# A minibinder against a cotton phosphotransfer protein

The binder covered a mostly helical face of a histidine-containing phosphotransfer protein from Gossypium, where leucines, phenylalanines and glycines lay among charged and polar residues. It was an 82-residue minibinder that met this face with two helices.

Target sequence: MEKWTTQIESTEQLCLYLGLVDYRFAKVHMLKESSGPFFFASLLPTFCRDSTATLRDLTVALGQPLLNYHDLGELCFKIKGGAACLGVCRMAHACGQLHQAVQNRATKESLITALNAAKQEFSIMQEKLETLVQVSQF

Starting binder: MEDESEEEREERRRRRERNYDELMKFLAEANLEDYREAKANGDDEAARDIIHYFKQAAYQFSGLYSPEKAQEAVERFEEAVQ

Computed backbone of the complex, before any changes:
């Protein structure tokens, strides 16, 4: 932020510099500019809303006395799928680590640790994505 | 929305569908590259997972436009990876 103003292009460049997103995100953001204001104003809030819901579902599922690894895996596919496709690569990596732990049938403690890491990365990226959404609506 | 004509609402719907199609074509192309790299590395599990991740994203983002468009995008991607 010190190097860049609050303009949407400056925020995206800072996110790239910090490794929060990759070139896939930059390409998706450019589609928004080509396609008008509603493309990113709807897409990014949808991603954040669905990611919040999925992380909440994972938290609930990990709170059960008996873990359903198939259901956990489906939730992991959902959240990583959105993150990887949009190029939010730090979050996608954390979600991938959680997914790998589920596929390996890790202990509940290990899965909670991986889920907390994914939640932290989502929170960081959510702050930046909300800034982009606010700017893109004008 | 409530101050839009039916013609204006229909035009906005068509624009949203074109935007979704454009997004899905780009994402399919990028994911196909990821898929081919996984296959070249002999990582069949990763390649299979990439297909599943793409399908989840297609349906996740279809809530803005059309489930039929998501199914079309998934079918095209699955055909491309054969």
């Amino acid at each position: 932020m010190e190097k860049w103003t609050t303009q949407i292009e400056s925020t995206e460049q800072l996110c790239l510099y910090l490794g929060l997103v990759d070139y896939r995100f930059a390409k998706v953001h450019m589609l928004k500019e080509s396609s008008g204001p509603f493309f990113f104003a709807s897409l990014l809030p949808t991603f954040c809303r669905d990611s919040t819901a999925t992380l909440r579902d994972l938290t609930v599922a990990l709170g059960q006395p008996l873990l359903n690894y198939h259901d956990l895996g489906e939730l992991c596919f959902k959240i990583k799928g959105g993150a990887a496709c949009l190029g939010v690569c730090r979050m996608a990596h954390a979600c991938g680590q959680l997914h790998q732990a589920v596929q390996n049938r890790a202990t509940k403690e290990s899965l909670i640790t991986a889920l907390n890491a994914a939640k932290q990365e989502f929170s960081i990226m959510q702050e930046k994505l909300e800034t982009l959404v606010q700017v893109s609506q004008f | 929305m409530e101050d839009e004509s039916e013609e204006e609402r229909e035009e906005r719907r068509r624009r949203r569908e074109r935007n979704y199609d454009e997004l899905m074509k780009f994402l399919a192309e990028a994911n196909l590259e990821d898929y081919r790299e996984a296959k070249a590395n002999g990582d069949d599990e990763a390649a299979r997972d990439i297909i599943h991740y793409f399908k989840q994203a297609a349906y996740q983002f279809s809530g803005l436009y059309s489930p039929e468009k998501a199914q079309e995008a998934v079918e095209r991607f699955e055909e491309a990876v054969q």

Every structure and outcome here was computed, not measured, with effects judged by comparing modelled interfaces. Each round edited the best binder so far, called the parent.

## Around target C85 and F77

Round 1 changed L to R at position 27, in the first helix, and D to K at position 49, in the second. L27 had packed against target C85, while D49 lay on target F77 and hydrogen-bonded to Q103. The variant was a far poorer predicted binder, with no reliable placement on the target. A long, charged arginine may have suited the nonpolar surroundings of C85 badly, though the charge reversal at 49 could also have mattered.

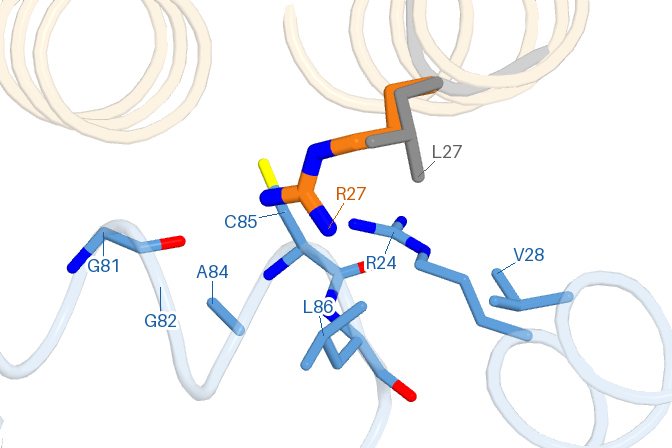
The L to R edit at position 27, overlaid on the parent's pose near target C85 and L86, with the old side chain gray, the new one orange and target residues blue. Throughout, dashed lines are the polar contacts of just the one model drawn; the discussion ignores those that don't recur across predictions.

Round 2 made three edits in the second helix: H to R at position 52, A to V at position 57 and L to Q at position 64. The old residues had touched target F77, C85 and the S42/L43 pair, respectively. A far poorer predicted binder resulted. R52 gained a salt bridge to target E74 and V57 still met C85, but Q64 made little contact, and binder Y53 lost target H99. Valine may have crowded a close approach between helices.

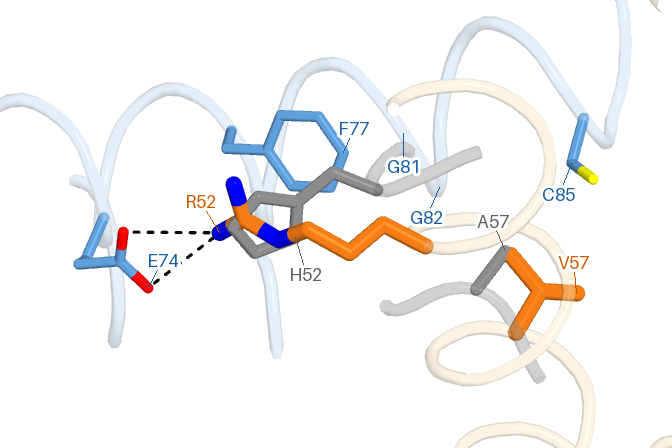
The edits A to V at position 57 and H to R at position 52, with target E74, F77 and C85.

Round 3 combined L to E at position 27, D to Q at position 49 and Y to F at position 53. L27 and D49 had their original contacts, and Y53 lay across target F77, K80, G81 and H99, hydrogen-bonding to the histidine. This too was a far poorer predicted binder, and its position was uncertain. Plausible costs were a charge beside target C85 and the missing tyrosine hydroxyl.

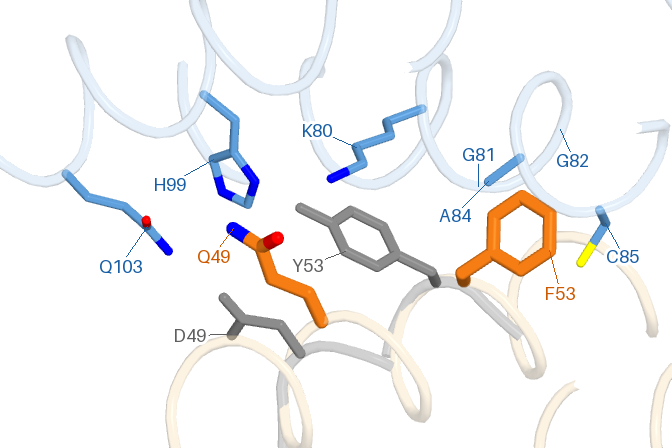
The edits Y to F at position 53 and D to Q at position 49, overlaid on the parent's pose near target H99 and Q103.

In round 4, the edits were Y to V at position 20, which had no lasting target contact, and A to Y at position 57, which faced target C85. The prediction was for a far poorer binder, with no dependable pose. Like valine, tyrosine probably needed more room than position 57 offered. The starting design remained the parent.

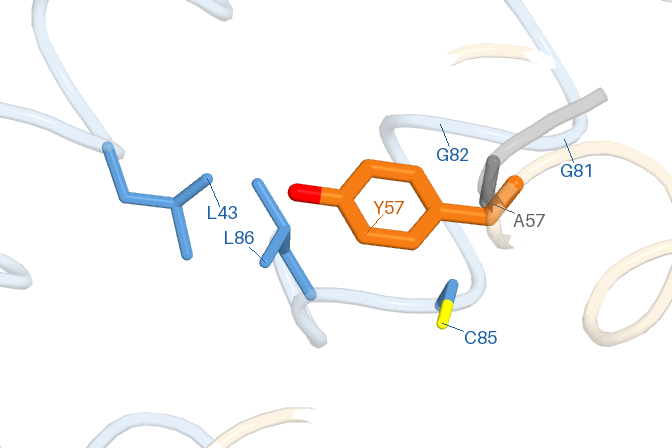
The A to Y edit at position 57, with target G81, G82 and C85.

## The rim of the interface

Round 5 changed R to N at position 16, previously without steady contact, and Q to A at position 56, which had rested on target F77 and K78. The variant was a better predicted binder and became the parent. N16 met target F38, A56 only grazed its old neighbors, and binder F61 reached target G82, although binder N19 lost its bonds to target S35. Shorter side chains may have let the helices settle closer.

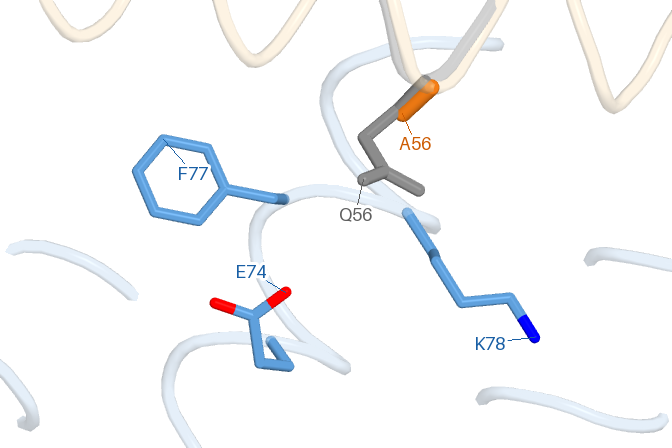
The Q to A edit at position 56, with target E74, F77 and K78.

Round 6 paired H to G at position 52 with Q to E at position 60. In this parent, H52 touched target F77 and hydrogen-bonded to E74, and Q60 lay against target D50. The pair made a poorer predicted binder. Glycine gave up most of the histidine's contact, and E60 put a negative charge beside D50. Either could have contributed.

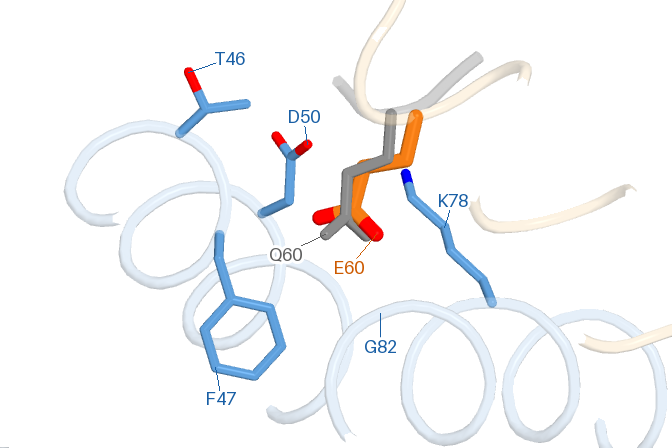
The Q to E edit at position 60, with target D50 and K78.

Round 7 tried R to Q at position 15, F to W at position 26 and E to Q at position 45. Only F26 had steady contacts, with target R24, K27, V28 and L31. The result was a comparable predicted binder, and the parent stayed. W26 traded V28 and L31 for target Y23, apparently an even exchange, while the glutamines barely reached the target.

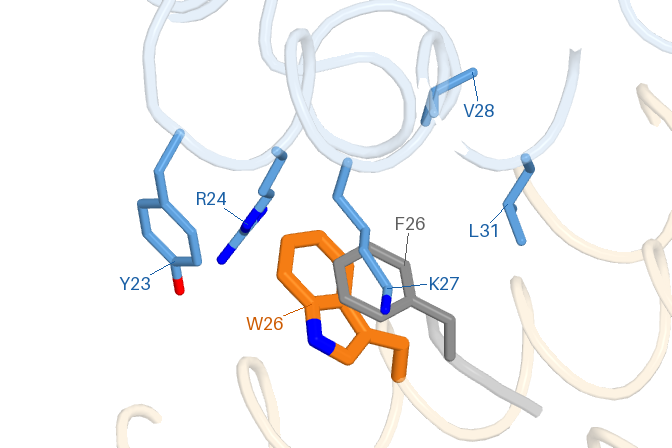
The F to W edit at position 26, with target Y23, R24, K27, V28 and L31.

Round 8 changed N to G at position 19 and D to N at position 49, residues that had touched target F38 and the F77/Q103 pair, respectively. Neither a better nor a poorer predicted binder emerged, so both were dropped. G19 only brushed target S35, and N49 kept F77 without bonding to Q103. A new hydrogen bond from binder N31 to target R24 may have offset the losses.

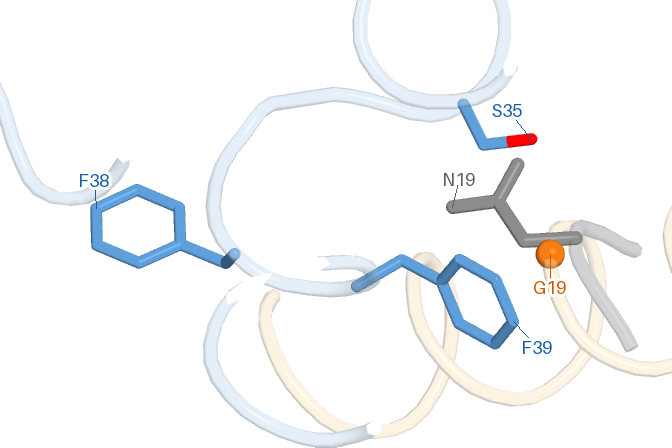
The N to G edit at position 19, with target S35, F38 and F39.

## The flanks near target R24, S35 and Q103

Round 9 brought together F to W at position 26, A to D at position 30 and H to G at position 52. F26 had covered target R24, K27, V28 and L31, A30 had grazed R24, and H52 had met target E74 and F77. This was a better predicted binder, and all three edits were carried forward. D30 formed a salt bridge with R24 and a hydrogen bond to target Y23, while W26 kept only K27 and G52 touched little. The aspartate's complementary charge was the likeliest benefit, though it was never tested alone.

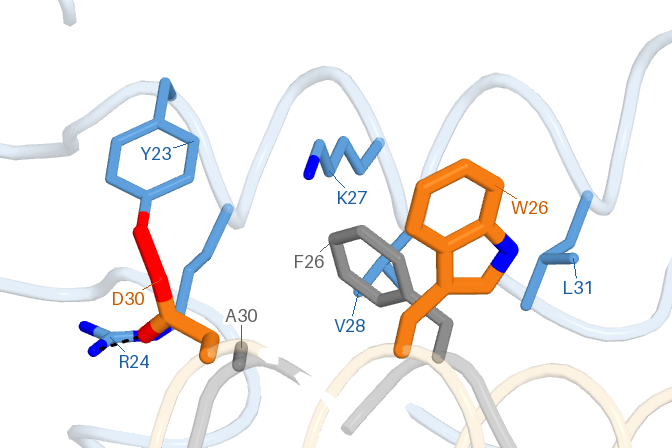
The edits F to W at position 26 and A to D at position 30, with target Y23, R24 and K27.

Round 10 tested R to Q at position 15, D to N at position 49 and Q to E at position 60. R15 now hydrogen-bonded to the backbone of target S35, D49 met target F77 and Q103, and Q60 touched target D50. As a predicted binder, the variant was level with the parent, which stayed. Q15 still touched S35, N49 preserved the aspartate's contacts, and E60 again sat by D50. That pairing of like charges was evidently tolerable here.

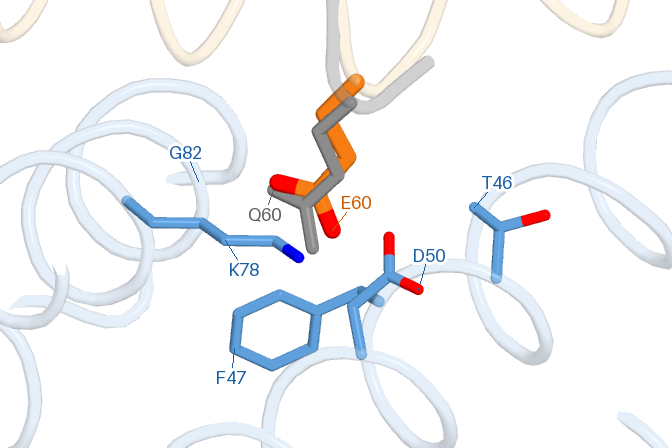
The Q to E edit at position 60, with target F47, D50 and K78.

Round 11 changed E to Q at position 22, D to R at position 49 and Y to H at position 53. E22 had packed on target L31, D49 on F77 with a bond to Q103, and Y53 across F77, K80, G81 and H99. The outcome was a far poorer predicted binder that could not be placed reliably. Both replacements of Y53 had now accompanied large losses, as had both positive residues at 49, so the cause remained ambiguous.

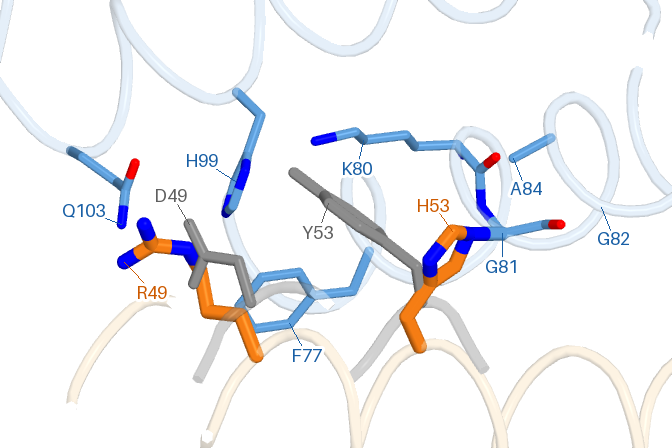
The edits Y to H at position 53 and D to R at position 49, with target F77, H99 and Q103.

Round 12 combined R to Q at position 15, N to G at position 19 and E to Q at position 45. R15 and N19 had hydrogen-bonded to target S35, N19 also touched F38, and E45 skimmed target Q103. Together they gave a better predicted binder, the new parent. Q15 lay along target S35, G36 and F38, bonding to the F38 backbone. Binder R18 took up S35, binder Y20 reached target F39, and G19 and Q45 made little contact. Each edit had appeared in a neutral round, so the gain perhaps depended on context, with glycine making room for its neighbors.

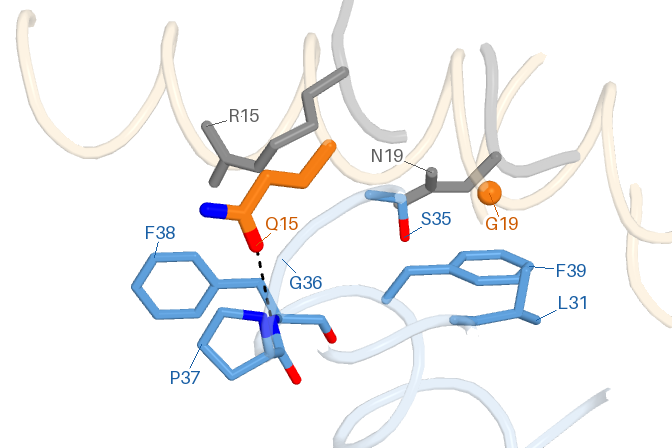
The edits R to Q at position 15 and N to G at position 19, with target S35, G36, F38 and F39.

Round 13 made the edits R to K at position 18, L to A at position 27 and D to N at position 49. R18 had bonded to the target S35 backbone, L27 touched target C85, and D49 held F77 and Q103. The variant, an equivalent predicted binder, was not kept. K18 bonded to the target S34 backbone instead, N49 retained both partners, and A27 nearly lost C85. Position 27 thus seemed to tolerate a smaller nonpolar residue.

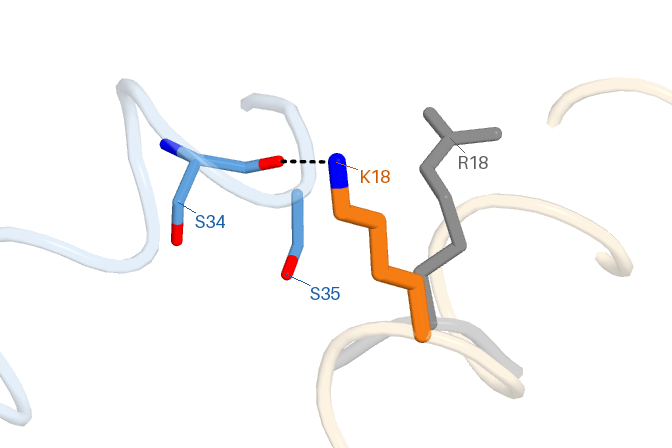
The R to K edit at position 18, with target S34 and S35.

Round 14 changed E to L at position 22, D to N at position 49 and L to I at position 64. E22 had met target L31 and hydrogen-bonded to S34, D49 held F77 and Q103, and L64 lay on target F39, S42 and L43. Again the predicted binder was about as good, and the parent stood. L22 packed on L31 and S34, N49 kept its partners, and I64 lost steady contact. The contacts did not explain why that loss cost so little.

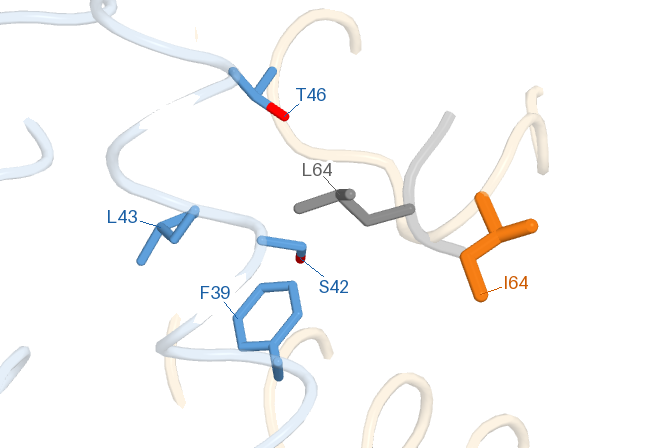
The L to I edit at position 64, with target F39, S42 and L43.

## The pocket by target F47 and its borders

Round 15 paired N to D at position 16 with F to L at position 61. N16 had touched target F39, and F61 filled a pocket lined by target L43, T46, F47, G82, C85 and L86. A far poorer predicted binder came of it. L61 reached only L43 and L86, probably underfilling the pocket. D16 bonded to the F39 backbone, but binder Q15 lost target G36 and F38, another possible cost.

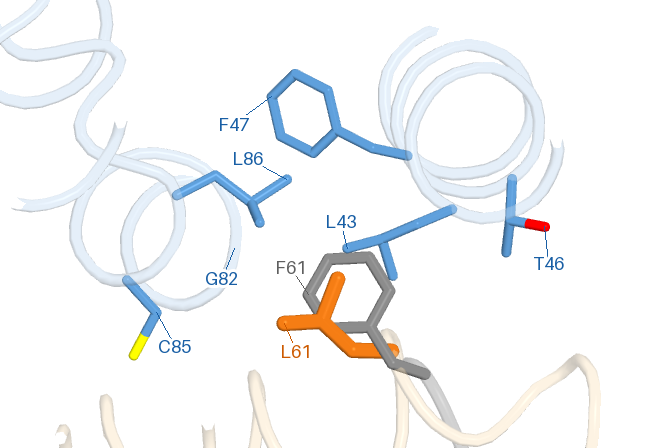
The F to L edit at position 61, with target L43, F47 and L86.

Round 16 tried L to I at position 27, D to E at position 30 and F to W at position 61. L27 had touched target C85, D30 had bonded to target Y23 and R24, and F61 occupied the pocket. The variant was a poorer predicted binder. All three replacements kept the old partners, so the contacts offered no explanation, though tryptophan may have fitted too tightly.

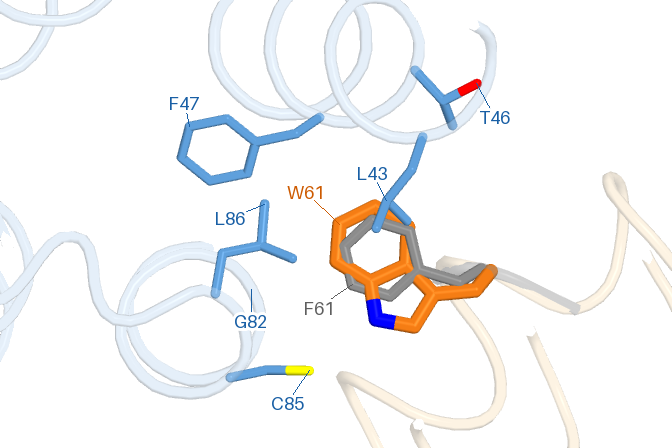
The F to W edit at position 61, with target L43, F47, G82 and L86.

Round 17 changed R to H at position 18, G to V at position 19 and F to K at position 61. R18 had bonded to target S35, G19 lightly touched target L31, S35 and F39, and F61 sat in the pocket. This made a far poorer predicted binder, without a trustworthy pose. Burying lysine's charge among nonpolar residues was probably costly, and valine may have crowded position 19.

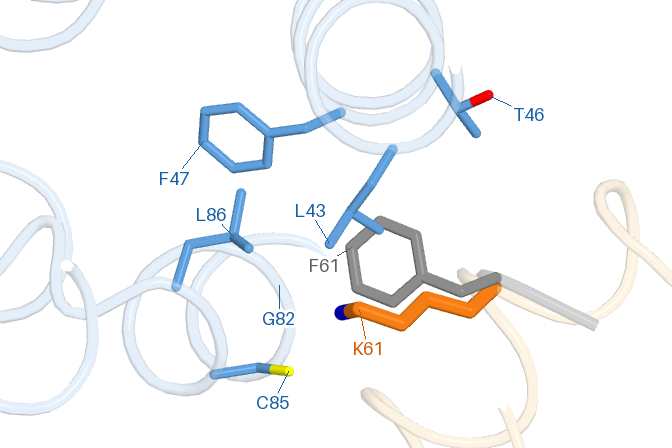
The F to K edit at position 61, with target L43, F47, C85 and L86.

Round 18 combined D to N at position 30, D to E at position 49 and Q to R at position 60. D30 had held target Y23 and R24, D49 target F77 and Q103, and Q60 target D50 and the K78 backbone. The predicted binder was poorer. R60 added hydrogen bonds to target S51 and the F47 backbone, but N30 lost the salt bridge and E49 lost Q103. Those losses may have outweighed the additions.

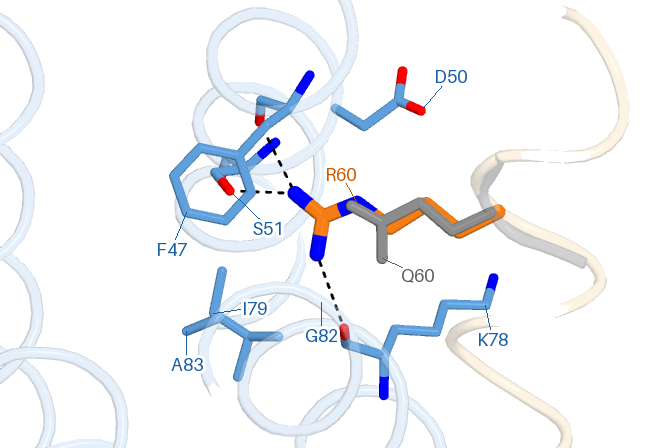
The Q to R edit at position 60, with target F47, D50, S51 and K78.

## What the target favored

The best design came from round 12 and was a far better predicted binder than the start, with a confidently modelled interface. It carried Q15, N16, G19, W26, D30, Q45, G52 and A56.

Final binder: MEDESEEEREERRRQNERGYDELMKWLAEDNLEDYREAKANGDDQAARDIIGYFKAAAYQFSGLYSPEKAQEAVERFEEAVQ

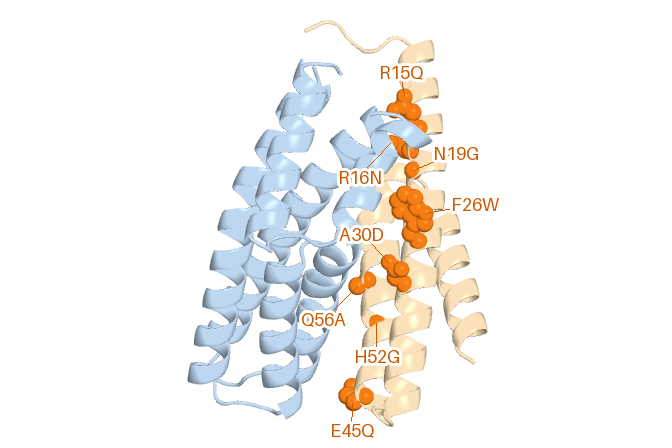
The final complex, with the target pale blue, the binder pale orange and side chains that differ from the start as orange spheres.

Since edits always came in groups, preferences at single positions remained inferences. At the center, the predictions favored binder F61 in the pocket between target L43 and L86, a small A57 against target C85, and Y53 reaching across target G81 to H99. Nonpolar binder residues at 23 and 27 bordered this core.

On the flanks, they favored an acidic binder residue at 30, preferably aspartate, beside target R24, and aspartate or asparagine at 49 near target Q103. Binder Q15 and N16 lay along target S35 to F39, with small residues at 19 and 56 apparently allowing a close fit. Binder positions 18, 22, 26 and 64 accepted some variation.

The predictions argued against charge at binder position 27, bulk at 57, longer side chains at 49, and any of the tested replacements for Y53 or F61.